# Mutations of a minibinder against a cyanobacterial four-helix bundle protein

The target is a four-helix bundle protein from Cyanophyceae, or possibly one domain of it. Its site combines strands, their adjoining loops and flanking helices.

Target sequence: MEDTFYRLACRIRSSGGIARSADYHDLQTVQSQAMALNAERGETCEYFVESVKLSALLPWEVMNLAERNLITLDQLERYSNKSDDYRYVSNIKELIQKGRSKVRSA

Starting binder, 88 residues: RRFRLRFGKYRAFREGNEHKAVLLRRLPGGYVFIEIYEVEKIGERRYRAVRRLQAWIIAEEEAEELLAYLLGDEEEDELVDVEVEELQ

Backbone model:
Amino acid sequence: MEDTFYRLACRIRSSGGIARSADYHDLQTVQSQAMALNAERGETCEYFVESVKLSALLPWEVMNLAERNLITLDQLERYSNKSDDYRYVSNIKELIQKGRSKVRSA
Amino acid sequence: RRFRLRFGKYRAFREGNEHKAVLLRRLPGGYVFIEIYEVEKIGERRYRAVRRLQAWIIAEEEAEELLAYLLGDEEEDELVDVEVEELQ
């Protein structure tokens, strides 16, 4: 199954540079945030919703999601099987082990 | 207007009656991770993080401009190195 994560992003109007939030949420939440920020502070930055597939996330983004319990163990395991960076793979596998312990005790 | 990027240490600033702290970290691929916290003073040059207000990732060459926008350039633009207790 494809897996999509949503984040707030903004384009700096003067330069065109794009900043991306490190915090992911469900689509409705991020849409509401973008609308509110554009209404309050949109003169300098244009805020928008960005969707990102699991396969496009960087390893440290996946680690952040895992630390916040915003990614499932199955998603984390599928991500780790595709990574060429064995150091992050090892850290991700350690998080999978911890997560399986939590699921078993819950 | 332009900030020199300083990584790995919290820098506190005041916006009105509120205290905030910014932390920068380098990420792989030439990116910068910017965190801005609401903080409360607990001692001389010591603060406690209350909550993370914003967290942004941007290419390093754009980071100074984003910081200038996020931090504002009103009065009370004081960036000082401080110790911040991490959130639980």

The binder's fourth strand pairs with the backbone of target Arg20 and Ala22, while its first helix lies across target Ile12 and Tyr47. All structures and binding changes are computed, not measured. Each mutant is built from, and compared with, the best design so far, called the template.

## F33Y and L66Q

F33Y and L66Q yield a far looser predicted binder. In the template, Phe33 of the third strand touches target Ala22, and helical Leu66 covers target Ile12 and Ala19. The mutant cannot be placed reliably, but both mutations bring polar groups to nonpolar contacts, a plausible cost.

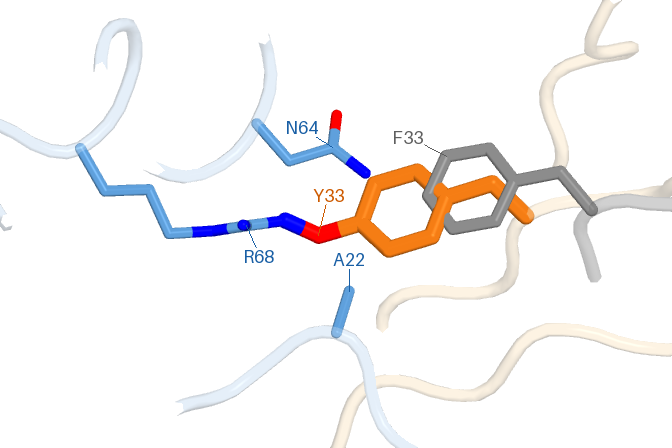
F33Y near target Ala22, Asn64 and Arg68, with the old side chain gray, the new orange and target residues blue. Throughout, dashed lines are the polar contacts of just the one model drawn; the text counts only contacts that most of the models share.

## F33I and L66I

Once F33I and L66I are introduced, the modelled interaction weakens, and the pose becomes uncertain. Both side chains remain hydrophobic, so shape may also matter against target Ala22, Ile12 or Ala19.

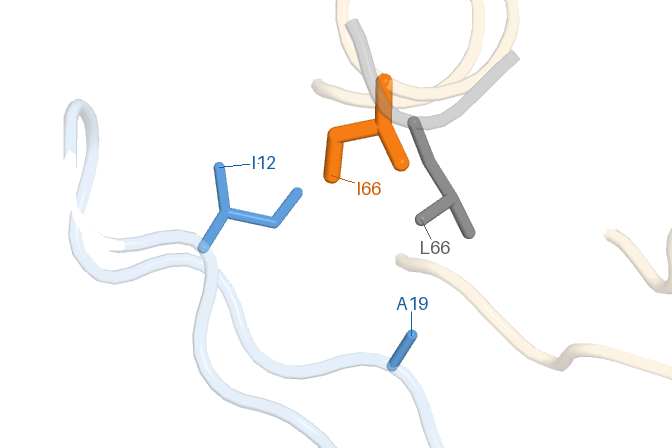
L66I, laid onto the template's pose, beside target Ile12 and Ala19.

## I57T and E65D

Following I57T and E65D, predicted binding is essentially unaltered, and the template stays. Thr57 keeps the fourth strand's backbone hydrogen bond to target Arg20 and its contact with Trp60, but loses Ala22. In the helix, the shorter Asp65 gives up a hydrogen bond to target Ser14 and only grazes Ile12. New packing elsewhere, against target Tyr88, Trp60 and Tyr47, may compensate.

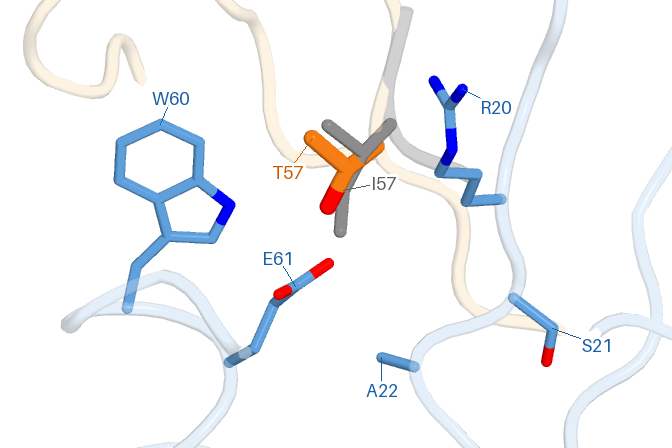
I57T with target Arg20, Ala22 and Trp60.

## P28T and W56Y

The verdict on P28T and W56Y is greatly reduced predicted binding, with no dependable pose. Pro28, in the second strand, merely brushes target Tyr88, whereas Trp56, in the fourth, spans target Leu8 to Cys10, Ala19 to Ser21, and Tyr47. A smaller ring may underfill that broad surface.

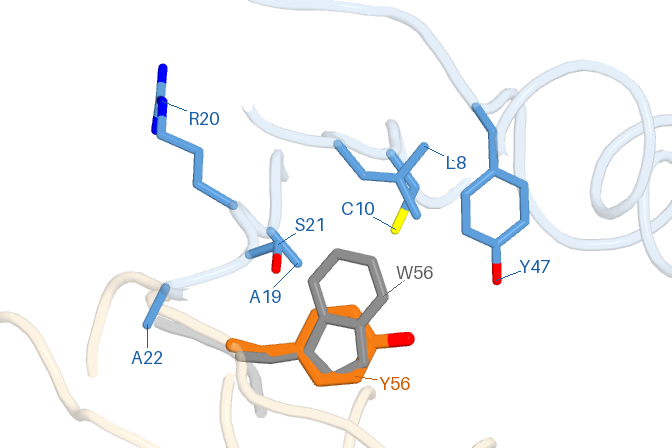
W56Y among target Leu8, Cys10, Ala19 and Tyr47.

## P28V and E62Q

P28V and E62Q yield a binder predicted to be about equivalent to the template, and neither is kept. Val28 makes no persistent contact. Helical Gln62 still rests on target Gly17 but loses the hydrogen bond to Ser15, which appears dispensable.

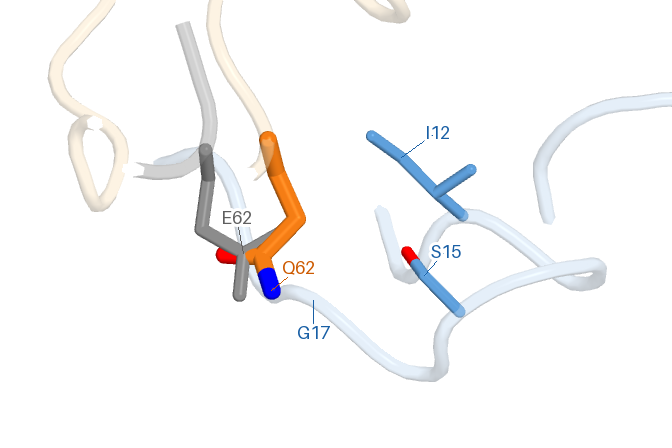
E62Q with target Ile12, Ser15 and Gly17.

## L27V and A55K

With L27V and A55K, the computed interaction weakens. Leu27, in the second strand, had reached target Trp60, and Ala55, in the fourth, had paired with the backbone of target Ala22. The new geometry is unresolved; valine may fall short, or lysine may crowd the pairing.

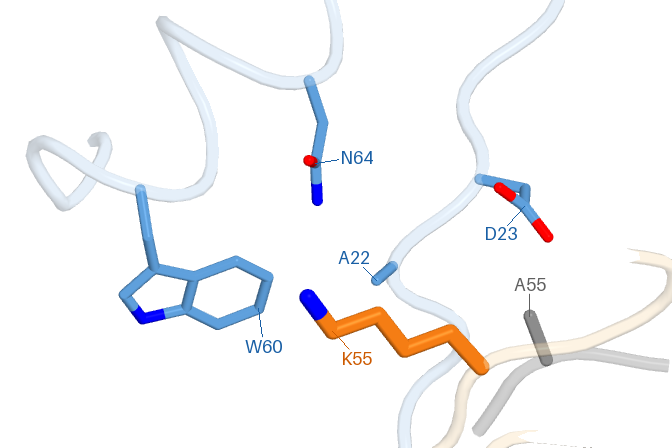
A55K near target Ala22, Asp23, Trp60 and Asn64.

## W56F and I57W

Following W56F and I57W, predicted binding is reduced, and no clear arrangement emerges. Phenylalanine offers the target's strands less surface than Trp56, while tryptophan may be too bulky where Ile57 met target Ala22 and Trp60.

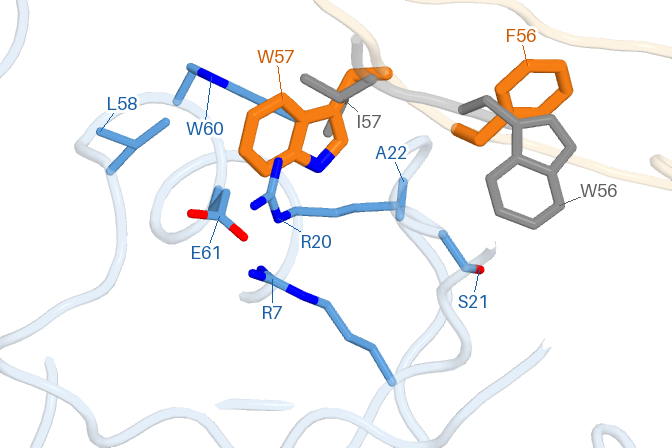
W56F and I57W with target Arg20, Ser21, Ala22 and Trp60.

## I57A and L66R

For I57A and L66R, the prediction is sharply reduced binding, without a trustworthy pose. Alanine trims the side chain facing target Trp60. Arginine brings charge to the nonpolar patch of target Ile12 and Ala19, plausibly the greater penalty, although the pair cannot be separated.

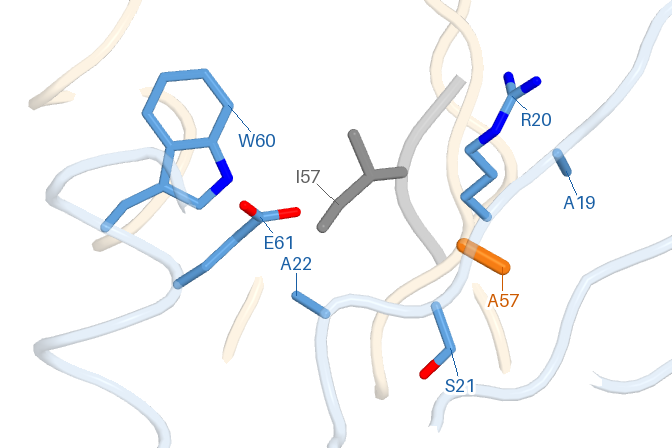
I57A beside target Arg20, Ala22 and Trp60.

## R52N and Y69F

R52N and Y69F give a much looser modelled binder of uncertain placement. Asparagine cannot reproduce the salt bridge from Arg52, in the fourth strand, to target Asp23. Phenylalanine lacks the hydroxyl of helical Tyr69, a residue that hydrogen bonds to target Tyr47. Either loss could contribute.

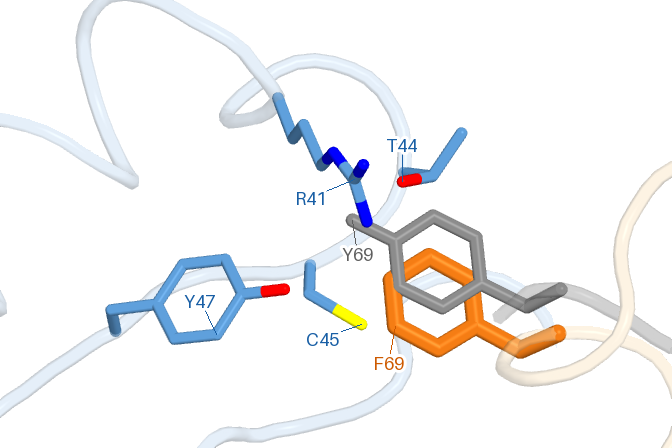
Y69F with target Arg41, Thr44, Cys45 and Tyr47.

## I58G and E62H

Once I58G and E62H are introduced, the expected interaction weakens, leaving the contacts undefined. Glycine removes the side chain lying against target Ile18 and Ala19 and may loosen the fourth strand. Histidine replaces the glutamate that bonded to target Ser15.

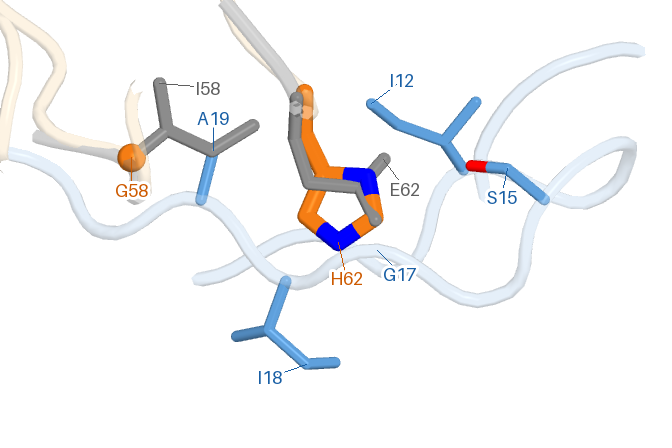
I58G and E62H near target Ser15, Gly17, Ile18 and Ala19.

## P28W and Y69F

After P28W and Y69F, computed binding is reduced, and the pose is unsettled. Position 69 again loses its polar group beside target Tyr47, but a bulky tryptophan near target Tyr88 could also be responsible.

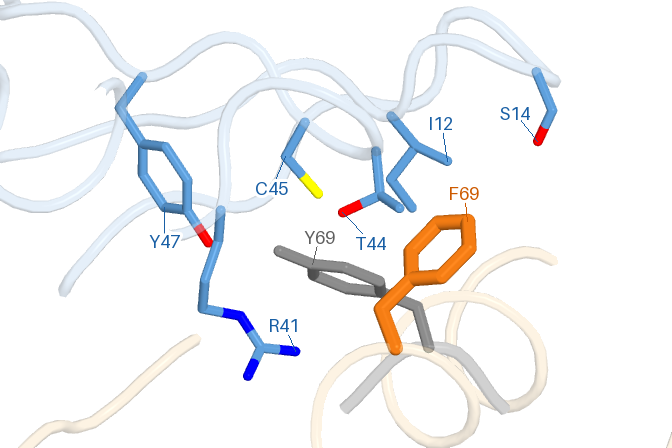
Y69F among target Ile12, Arg41, Thr44 and Tyr47.

## I57S and Y69H

The verdict on I57S and Y69H is improved predicted binding, and this mutant becomes the template. Ser57 sheds its packing but preserves the backbone bond to target Arg20. Like tyrosine, His69 touches target Cys45 and hydrogen bonds to Tyr47, yet it adds a bond to Thr44, a backbone-mediated bond to Arg41, and packing against Arg41 and Tyr47. Binder Ile58 also reaches target Ile12, and binder Leu70 gains a backbone-mediated bond to target Arg41. The compact imidazole, able to donate and accept hydrogen bonds, seems well suited to this partly polar patch.

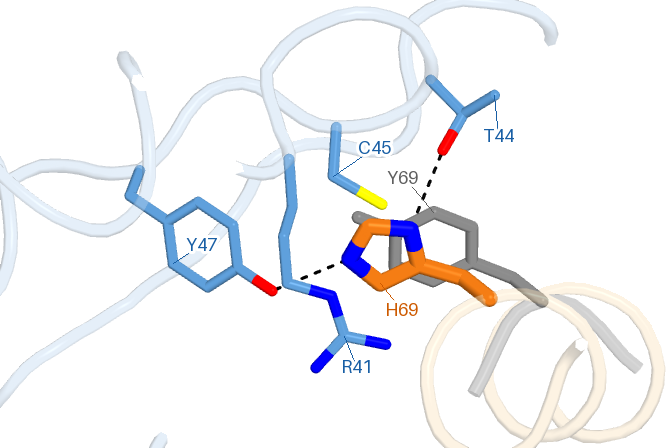
Y69H with target Arg41, Thr44, Cys45 and Tyr47.

## A55R and H69D

A55R and H69D yield a far looser predicted binder with no reliable pose. Aspartate lacks the ring that lay against target Arg41, Cys45 and Tyr47. Arginine, like lysine earlier, may crowd the pairing with target Ala22.

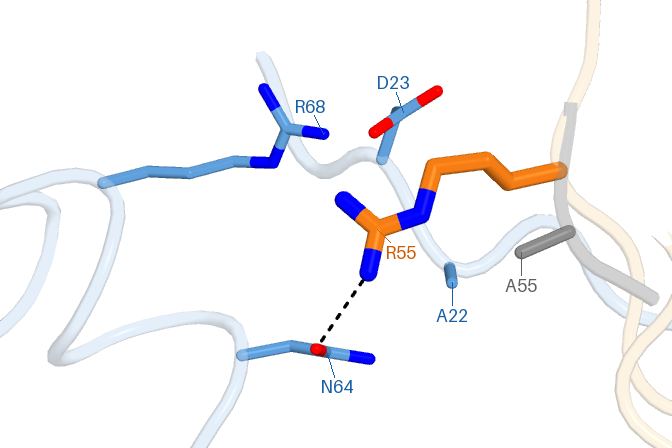
A55R near target Ala22, Asp23, Asn64 and Arg68.

## F33Y and W56M

With F33Y and W56M, the modelled interaction weakens greatly, and its geometry is unclear. Flexible methionine probably cannot replace the flat indole on the target's strands, while tyrosine adds a hydroxyl where Phe33 touches target Ala22 and Trp60.

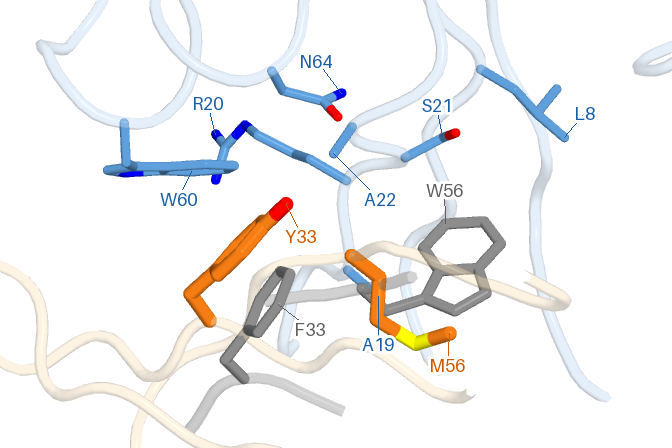
F33Y and W56M with target Leu8, Ala19, Ala22 and Trp60.

## E62Y and G72P

Following E62Y and G72P, predicted binding is enhanced, and both are carried forward. Tyr62 trades the hydrogen bond to target Ser15 for packing across Ser15 and Gly17, where small residues may leave room for a ring. Binder Glu65 now bonds to that serine, although the recently gained contacts of binder Ile58 and Leu70 disappear. Pro72 has no lasting target contact but might stiffen its loop.

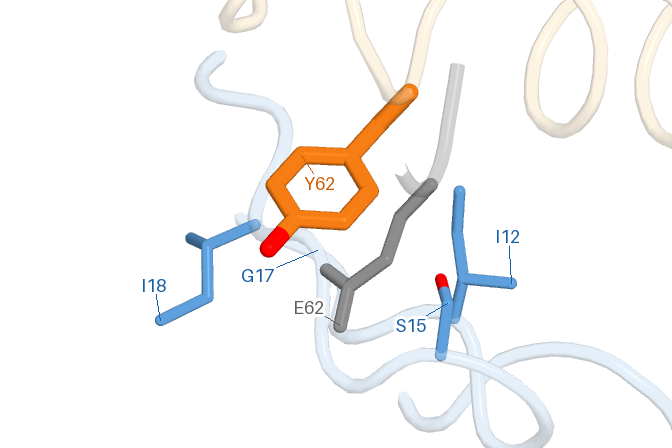
E62Y beside target Ile12, Ser15, Gly17 and Ile18.

## Y10W and E74V

For Y10W and E74V, the computed verdict is improved binding, so both join the template. These loop positions make no stable contact with the target before or after mutation, and the contacts do not explain the gain.

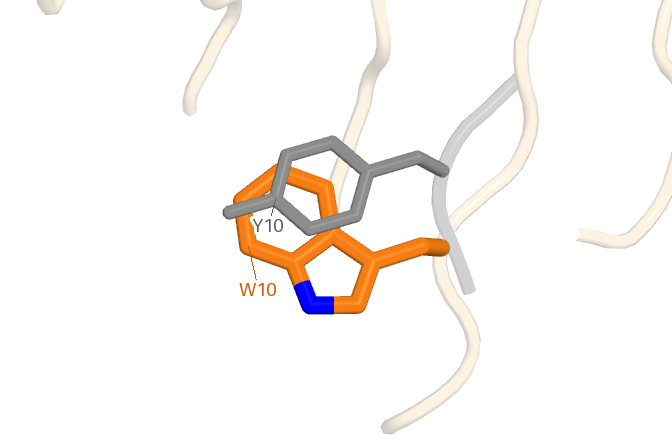
Y10W, with no target residue close enough to draw.

## A55G and L70R

A55G and L70R produce a looser predicted binder. Gly55 retains the backbone bond to target Ala22 but may make the strand more flexible. Helical Leu70 only skimmed target Arg41; Arg70 brings a like charge close to it, despite hydrogen bonding to target Tyr47. Binder Trp56 also loses target Ala9 and Cys10, and binder Arg52 stops packing against target Arg68.

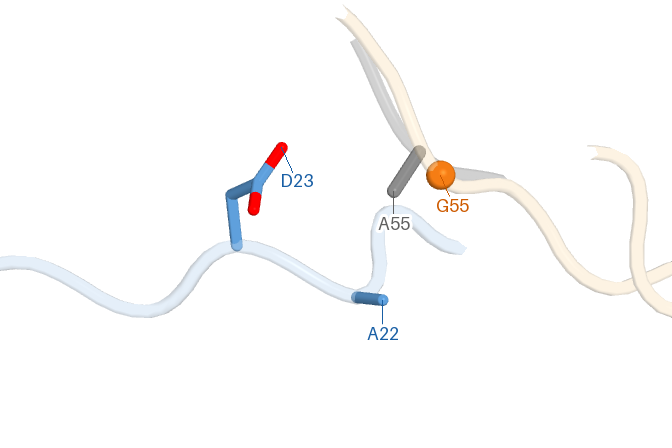
A55G with target Ala22 and Asp23.

## E65S and L70Y

Once E65S and L70Y are introduced, the modelled interaction weakens. Ser65 keeps its contacts with target Ile12 and Ser15 but loses the bond to Ser14, perhaps for lack of reach. Tyr70 bonds to target Tyr47, possibly at the expense of binder His69, which no longer packs there. Binder Leu66 regains target Ile12, while binder Arg52 loses its packing against target Arg68.

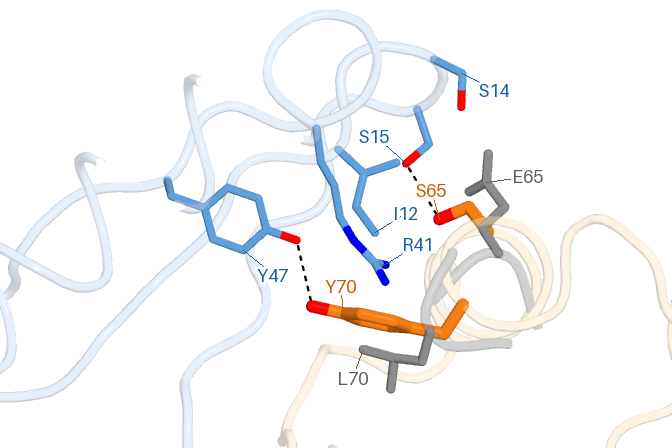
E65S and L70Y with target Ile12, Ser14, Ser15, Arg41 and Tyr47.

## The final design and the target's preferences

The best design carries Y10W, I57S, E62Y, Y69H, G72P and E74V. Its predicted binding is far better than that of the starting binder, and its interface is modelled with confidence.

Final sequence: RRFRLRFGKWRAFREGNEHKAVLLRRLPGGYVFIEIYEVEKIGERRYRAVRRLQAWSIAEEYAEELLAHLLPDVEEDELVDVEVEELQ

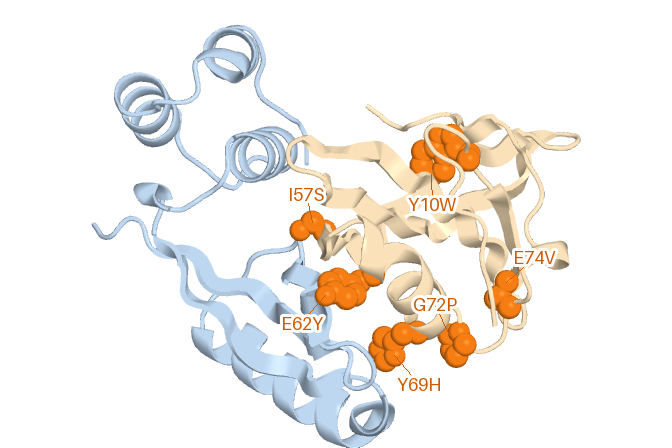
The final complex, with the target pale blue, the binder pale orange and side chains differing from the start as orange spheres.

The predictions favor a strand paired with target Arg20 and Ala22, carrying alanine at binder position 55, a broad tryptophan at 56 and a hydrophobic side chain at 58. Position 57 bonds through its backbone and can be small and polar. Around this core, the favored binders keep Leu27 against target Trp60, Phe33 against target Ala22, and Arg52 paired with target Asp23. Along the helix, they combine tyrosine at 62, a long hydrogen-bonding glutamate at 65, leucine at 66 and histidine at 69.

The predictions disfavor smaller side chains at 56, long basic ones at 55, polar ones at 33 or 66, phenylalanine or aspartate at 69, and arginine or tyrosine at 70. Because the mutations come in pairs, each single-position preference remains an inference.